# Mutations in a minibinder against a methyltransferase type 11 domain-containing protein

Target sequence: MTLQEQFGQIDVYLFDQILRGNISPGMRVVDAGCGGGRNIQYLLREGYQVFGVDVSAEAVAAVRKMASELAPGLSAENFQVARVEAMPFTDEFADVVVCHSVLHFAQDEAQLEAMVRELWRVLRPGGMLFCRLASTIGAVPGMAFEPRGGRRFRMSHGVEWLLVDEALLMELTRTLGGELVDPLKTTVVQRQRCMTTWVLKKKAQQGEERTFVSSGMPALRP

Starting binder sequence: MVKEVKKMLDNPESHDEIEDIMRYEMDFPQELIDELMKELRKGNRDALDAAYTMFKWDFGVSSDDQ

Computed backbone of the complex, before any changes:
Amino acid sequence: MTLQEQFGQIDVYLFDQILRGNISPGMRVVDAGCGGGRNIQYLLREGYQVFGVDVSAEAVAAVRKMASELAPGLSAENFQVARVEAMPFTDEFADVVVCHSVLHFAQDEAQLEAMVRELWRVLRPGGMLFCRLASTIGAVPGMAFEPRGGRRFRMSHGVEWLLVDEALLMELTRTLGGELVDPLKTTVVQRQRCMTTWVLKKKAQQGEERTFVSSGMPALRP
Amino acid sequence: MVKEVKKMLDNPESHDEIEDIMRYEMDFPQELIDELMKELRKGNRDALDAAYTMFKWDFGVSSDDQ
Repeated sequence: MTLQEQFGQIDVYLFDQILRGNISPGMRVVDAGCGGGRNIQYLLREGYQVFGVDVSAEAVAAVRKMASELAPGLSAENFQVARVEAMPFTDEFADVVVCHSVLHFAQDEAQLEAMVRELWRVLRPGGMLFCRLASTIGAVPGMAFEPRGGRRFRMSHGVEWLLVDEALLMELTRTLGGELVDPLKTTVVQRQRCMTTWVLKKKAQQGEERTFVSSGMPALRP
Repeated sequence: MVKEVKKMLDNPESHDEIEDIMRYEMDFPQELIDELMKELRKGNRDALDAAYTMFKWDFGVSSDDQ
């Protein structure tokens, strides 16, 4: 198996958290809005307890097929059709919650907050929420963000997204009681969009972080 | 930009140049650069294909998999 096949299409900043030991094999990982499994293919191969939701039945079917091939010991019921603001998981279910390229589909701030609070509910104390989403952070003059009212913009590629700014992300971080794992990182993509990586840690209960020993090695060995 | 990075990776003059491309053109985190360069120094040229694949997905048009 080549490195290209092994790594697949995993987000480089999510993969960075794995390489740094913040995400380890054996953890429960929920991919909220998992799509076709871009960010879970690697996790399936490397022995993570992977779960996912998406509103698209087609996407869930594709991920179930992928999981049956790469991790046949996992139940197909780990992957379900659901909205991010109403996920079928108990409180504090997951060690890691991933929400990549999803939050900018919120219609308004109220829906965004509902989605974020559901991600937080599912995350155990001491766990990590990894998000990547469209924003106005790092926007330069000449980027074609057409205002549509409130925080919504028509993007140059024809879709309408809700764009966060730094103030909103920091306010959400504060109201959740979370702590940034890293400073906000924004990538400006082809003058089309700004994608911000927003990574939070939920405060641990006393003593719980002692049980969270990193495995030490990322699954980069062939 | 994506095609320009591909051309740079196809014809590098040294491992130092590859590392600079990953850092400054592809905006990769340092831990990822270190792991990919480790594989390259072992002779695993698959590391360049892996780097490009991850970069292309991050810098492509986002509408494709909504």

The target is a methyltransferase type 11 domain-containing protein, or possibly one domain of it. The site centres on helices near its N terminus, where Leu3, Phe7, Val12, Phe15 and Leu19 form a hydrophobic surface. Charged target residues border it, including Asp11, Asp16, Arg20, Arg38 and Arg132, and the stretch from Lys185 to Arg193 extends the site. The 66-residue binder engages it through helices 3 and 4 and the adjoining loops.

All structures and effects on binding described here are a prediction model's estimates, presumably sensible but not measured. Each variant is made from, and compared with, the best design up to that point, called the parent sequence.

## Leu32Val

Leu32Val comes out ahead of the starting design in the prediction. In binder helix 3, leucine rests against target Val12, Phe15 and Leu19, and valine keeps these contacts while adding Asp16. Nearby, binder Met54 shifts from target Phe7 and Val12 to Phe15, and binder Glu31 leaves target Leu19. The shorter hydrophobic side chain may let the helices settle more comfortably. This variant becomes the parent sequence.

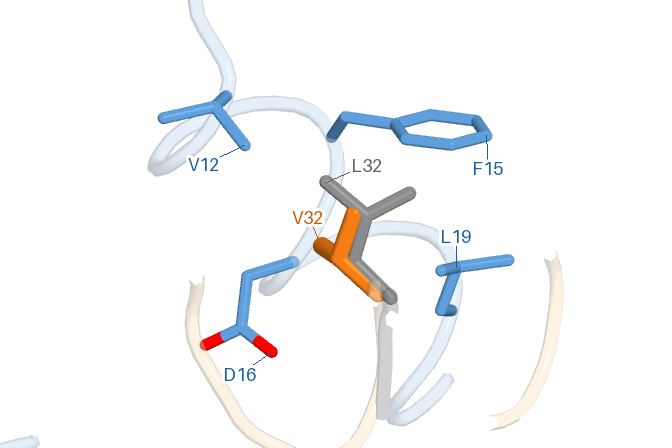
Leu32Val, with the old side chain in gray, the new one in orange, and target Val12, Phe15, Asp16 and Leu19 in blue. Here and below, any dashes link polar atoms that lie close in one sampled model; only those that persist from model to model count as bonds in the text.

## Glu39Met

With Glu39Met, computed binding goes down. Methionine keeps this helix 3 position against target Leu3 and also reaches Phe7. However, binder Leu36 loses target Phe7, binder Ala50 loses target Gln4, and a hydrogen bond from binder Asp27 to target Tyr13 disappears. The added hydrophobic contact seems to come at the expense of existing ones, and Glu39 stays.

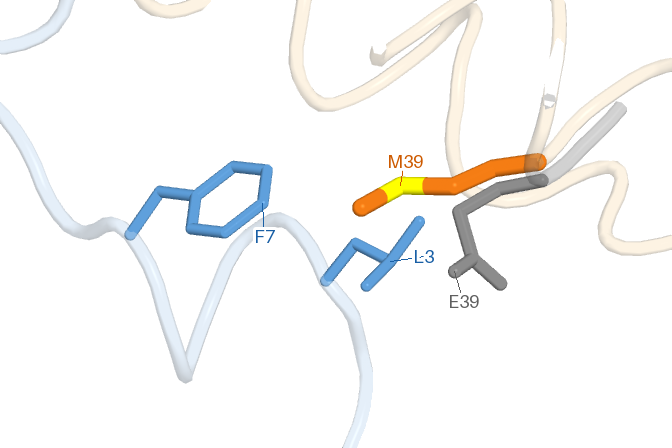
Glu39Met beside target Leu3 and Phe7.

## Asp46His + Asp58Gln + Val61Thr

Asp46His + Asp58Gln + Val61Thr scores far below the parent sequence. In binder helix 4, His46 still touches target Thr2 but loses the contact with Leu3 and the hydrogen bond to its backbone. Binder Gln58 replaces a like-charge approach to target Asp11 with a hydrogen bond, but gives up salt bridges to Arg38 and Arg132. In the following loop, Thr61 only grazes the target, whereas valine lies against its Gln190 and Gln192. Losing either aspartate could be costly, but the effects are not separated, and no mutation is kept.

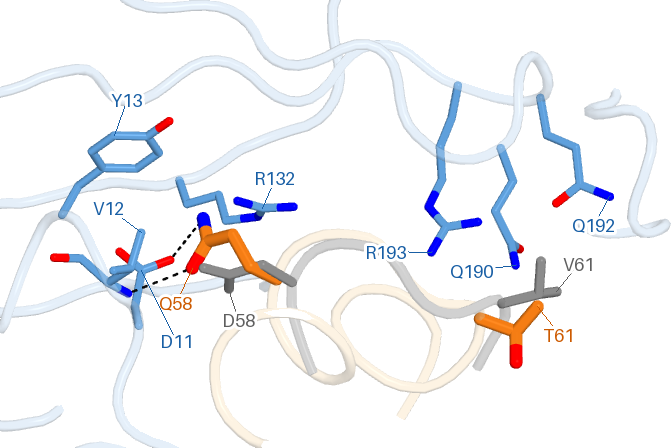
Asp58Gln and Val61Thr with target residues including Asp11, Arg132, Gln190 and Gln192.

## Met54Leu

Met54Leu leaves computed binding about the same. This helix 4 side chain trades target Phe15 for Phe7, Ile10 and Val12. One set of hydrophobic contacts appears to substitute for the other, and the parent sequence keeps methionine.

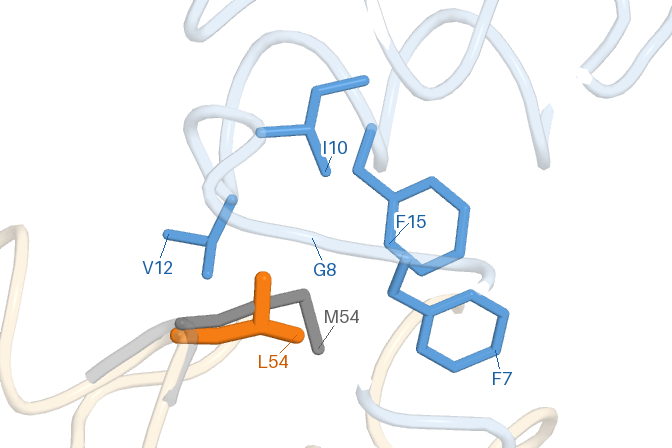
Met54Leu among target Phe7, Gly8, Ile10, Val12 and Phe15.

## Glu31Ala + Phe59Met

Glu31Ala + Phe59Met scores above the parent sequence. Binder Ala31 stays against target Arg20 and removes a negative charge close to target Asp16. At the end of helix 4, Met59 retains the backbone hydrogen bond to target Gln190 but lacks the ring's contact with Thr187. Binder Asp27 also loses its hydrogen bonds to target Tyr13, and binder Asp58 its salt bridge to target Arg38. Relief of charge repulsion may outweigh these losses, although neither mutation is tested alone. Both are carried forward.

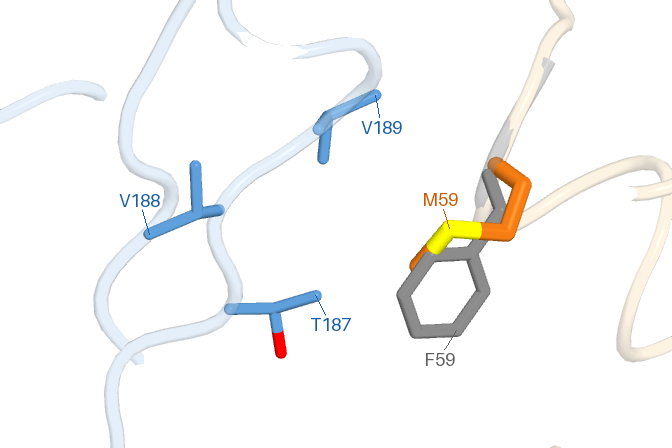
Phe59Met beside target Thr187, Val188 and Val189.

## Pro12Ala + Trp57Leu + Gln66Asp

With Pro12Ala + Trp57Leu + Gln66Asp, computed binding goes up. In helix 4, Trp57 touches target Gln9 and Arg38, while the smaller leucine keeps only Gln9. Binder positions 12 and 66 lie in loops and have no consistent target contact before or after. The contacts do not explain the gain. All three mutations enter the parent sequence.

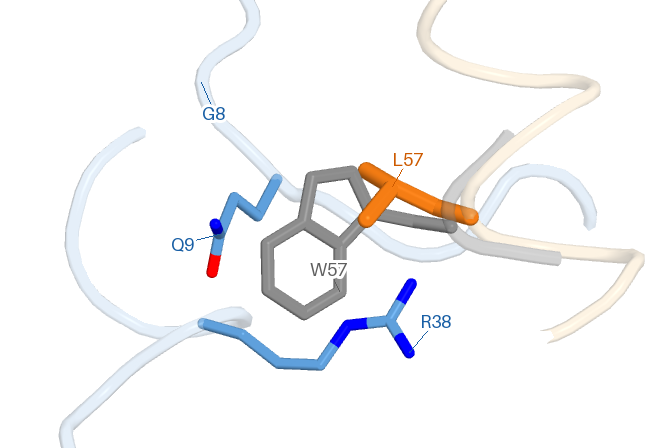
Trp57Leu near target Gly8, Gln9 and Arg38.

## Asp27Ile + Ala47Met

Asp27Ile + Ala47Met comes out behind in the prediction and is set aside. In the loop before helix 3, Asp27 forms a salt bridge with target Lys185, whereas isoleucine merely brushes that lysine and Tyr13. Binder position 47 has little contact with target Leu3 as either residue, which makes the lost charge pair the likelier cause.

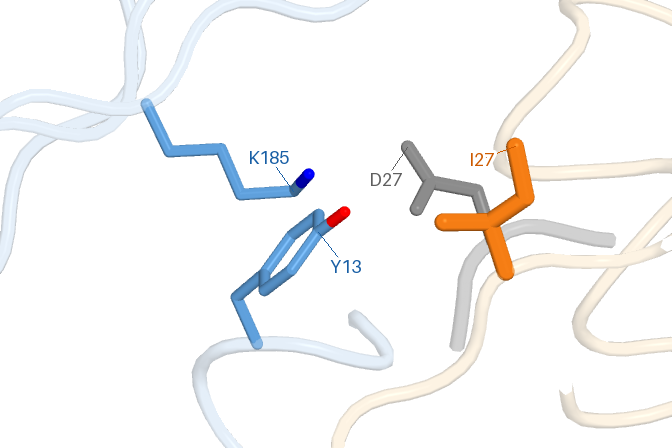
Asp27Ile beside target Tyr13 and Lys185.

## Pro29Lys + Glu35Trp + Ala47Arg

For Pro29Lys + Glu35Trp + Ala47Arg, computed binding goes down sharply. Binder Lys29 keeps proline's contacts with target Tyr13 and Asp16 and gains a salt bridge to Asp182, but brings its positive charge near target Arg20. Binder Trp35 spreads from target Leu19 onto Leu3 and Phe15, and binder Arg47 also leans on Leu3. Meanwhile, binder Glu39, Asp46 and Met59 lose their links to target Leu3, Thr2 and Gln190, respectively. Repulsion, crowding or the loss of proline's rigidity in the loop could each contribute. The parent sequence stands.

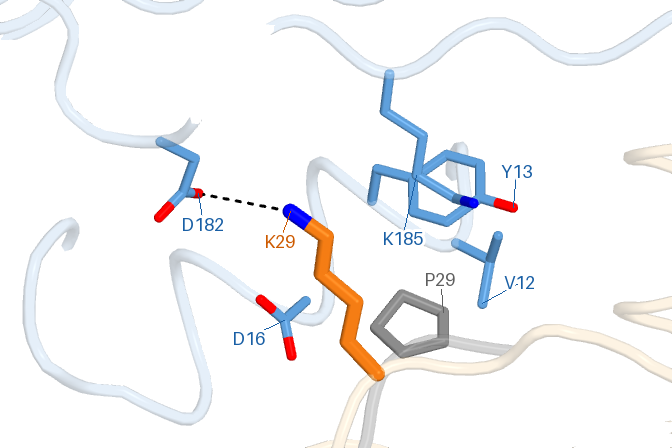
Pro29Lys with target Val12, Tyr13, Asp16, Asp182 and Lys185.

## Leu57Gln

Leu57Gln scores about level with the parent sequence. Both side chains lie against target Gln9, and binder Asp49 gains a contact with target Gln4. Facing a polar loop residue, this position does not seem to need a hydrophobic side chain. Leucine is retained.

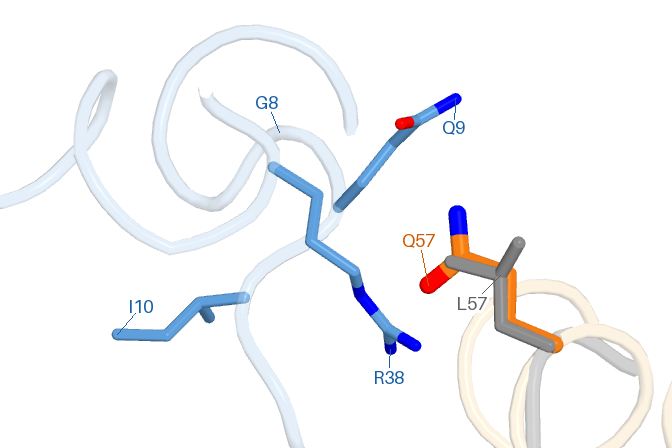
Leu57Gln near target Gly8, Gln9, Ile10 and Arg38.

## Asp46Ile

Asp46Ile comes out far behind in the prediction and is not kept. Isoleucine still meets target Thr2 and Leu3, but binder Ala50 and Thr53 lose their packing against target Phe7 and Gln4, and binder Ala31 slides from target Arg20 to Leu19. Position 46 faces the start of a target helix, where exposed backbone NH groups generally favor a carboxylate. Losing that partner could explain the drop, and would also fit the variant containing His46.

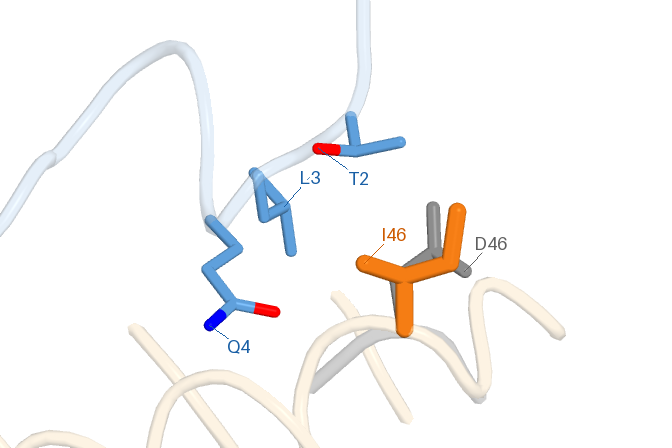
Asp46Ile beside target Thr2, Leu3 and Gln4.

## Ala31Ser + Glu35Gln + Ser63Glu

With Ala31Ser + Glu35Gln + Ser63Glu, computed binding is essentially unchanged. Binder Ser31 keeps target Arg20, adds Leu19 and forms a hydrogen bond to Asp16. Binder Gln35 touches target Leu19 as glutamate does, and position 63 stays without a stable contact. The new hydrogen bond may only repay the cost of displacing water. None of these mutations is adopted.

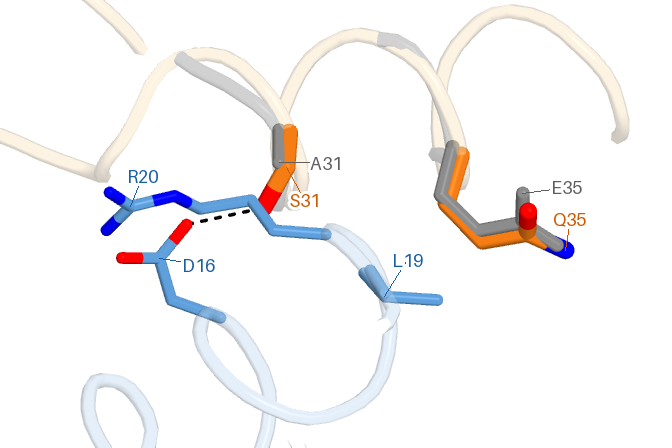
Ala31Ser and Glu35Gln facing target Asp16, Leu19 and Arg20.

## Asp27Tyr + Ala31Gln + Asp49Ala

Asp27Tyr + Ala31Gln + Asp49Ala scores below the parent sequence and is dropped. Binder Tyr27 makes a backbone hydrogen bond to target Lys185 in place of the salt bridge. Binder Gln31 adds target Leu19 to its Arg20 contact, and position 49 remains marginal to target Gln4. Binder Asp46 gains hydrogen bonds to the target backbone at Leu3 and Gln4, while binder Thr53 loses its packing on Gln4. The missing salt bridge is again a plausible cause, though not an isolated one.

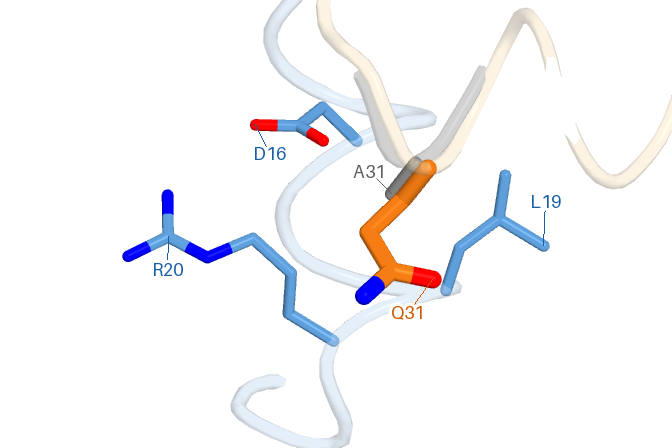
Ala31Gln facing target Asp16, Leu19 and Arg20.

## Gly60Leu

Gly60Leu comes out neither ahead nor behind in the prediction. Just past helix 4, glycine hardly engages the target, while leucine makes a backbone hydrogen bond to its Arg193. Binder Val61 also settles against target Gln190 and Gln192, and binder Ser62 against target His157. These tail contacts apparently bring little net benefit, and Gly60 stays.

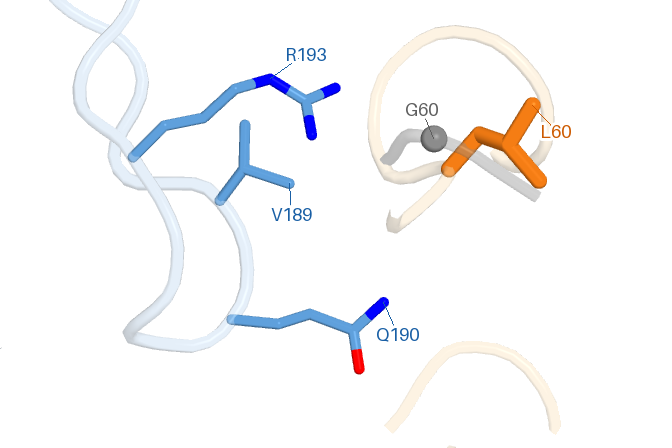
Gly60Leu near target Val189, Gln190 and Arg193.

## Asp27Ile + Leu36Gln

Asp27Ile + Leu36Gln scores far below the parent sequence. Binder Ile27 again forfeits the salt bridge to target Lys185. In helix 3, Leu36 lightly touches target Phe7, and glutamine makes similarly faint contacts with target Leu3, Phe7 and Phe15. The drop exceeds that of Asp27Ile + Ala47Met, suggesting that a polar amide is poorly suited to these hydrophobic surroundings. Neither mutation is kept.

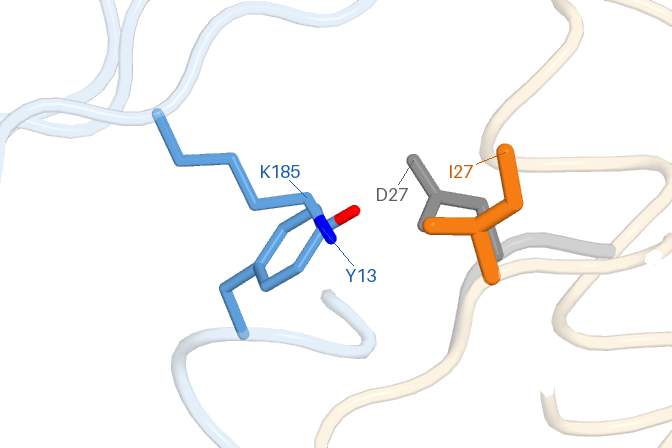
Asp27Ile with target Tyr13 and Lys185.

## Glu35Thr

Glu35Thr makes no appreciable difference to computed binding. Threonine rests on target Leu19 just as glutamate does, so neither length nor charge appears essential at this helix 3 position. The parent sequence keeps Glu35.

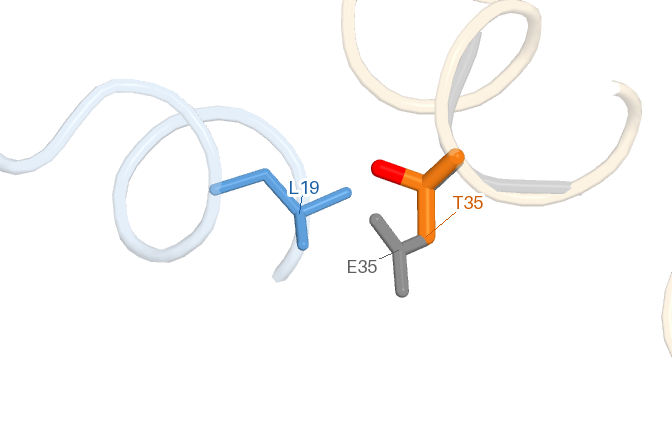
Glu35Thr beside target Leu19.

## Asp27Glu + Glu39Tyr + Met54Tyr

With Asp27Glu + Glu39Tyr + Met54Tyr, computed binding goes down. Binder Glu27 preserves the salt bridge to target Lys185, and binder Tyr39 adds target Phe7 to its Leu3 contact, as methionine does. Binder Tyr54 keeps target Val12 but leaves Phe15 for Phe7, Gln9 and a hydrogen bond to the Gly8 backbone. Binder Phe28 and Val32 both lose target Val12, and Val32 also loses target Leu19. The bulky rings may push these binder residues off the hydrophobic surface. The variant is not carried forward.

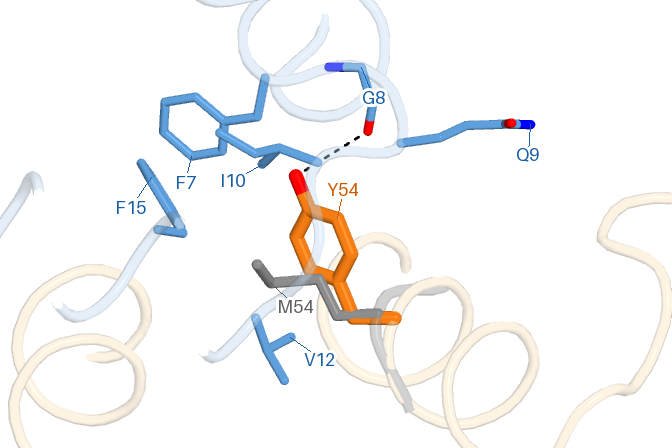
Met54Tyr among target Phe7, Gly8, Gln9, Ile10, Val12 and Phe15.

## Glu35Leu + Met54Leu + Leu57Trp

Glu35Leu + Met54Leu + Leu57Trp scores on a par with the parent sequence. Binder Leu35 extends from target Leu19 to Phe7 and Phe15, while binder Leu54 leaves target Val12 and Phe15 for Ile10. Restored Trp57 keeps target Gln9 and regains Arg38, now with a backbone hydrogen bond, and binder Asp27 recovers one to target Tyr13. Gains and losses may cancel, and the parent sequence is unchanged.

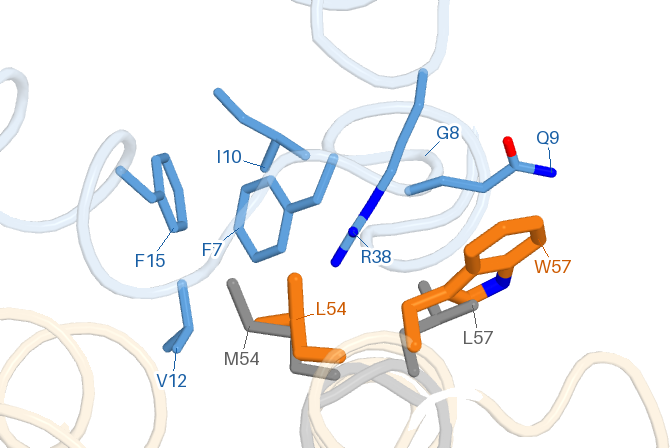
Met54Leu and Leu57Trp with target residues including Gln9, Ile10, Val12, Phe15 and Arg38.

## Pro12Ala + Glu31Ala + Leu32Val + Trp57Leu + Phe59Met + Gln66Asp

The best design overall carries these six mutations. It comes out far ahead of the starting design in the prediction, and its interface is modelled with confidence.

Final binder sequence: MVKEVKKMLDNAESHDEIEDIMRYEMDFPQAVIDELMKELRKGNRDALDAAYTMFKLDMGVSSDDD

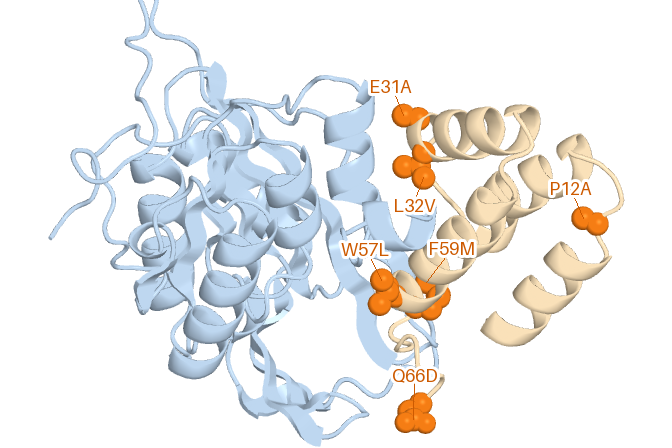
The final complex, with the target in pale blue, the binder in pale orange and the side chains that differ from the start as orange spheres.

## What the predictions favor

The predictions favor moderately sized hydrophobic residues over the target's helical surface, supplied here by binder Phe28, Pro29, Val32, Ala50 and Met54. Valine is preferred to leucine at position 32, methionine and leucine serve about equally at 54, and position 36 is probably best kept nonpolar. Binder Thr53 and the Met59 backbone add hydrogen bonds to target Gln4 and Gln190.

Around this core, the predictions favor well-placed acidic residues. The clearest case is binder Asp46, at the start of the target helix bearing Leu3, and glutamate is also preferred to methionine at position 39. Binder Asp27 and Asp58, paired with target Lys185 and Arg132, appear worth keeping, although that evidence comes from combined mutations. At binder position 31, near target Asp16, a small neutral residue seems suitable.

Binder positions 35, 57 and 60 tolerate some substitution without predicted gain. The changes to avoid are removing the acidic anchors, placing like charges beside target Asp16 or Arg20, and adding bulk that wins a local contact while dislodging others.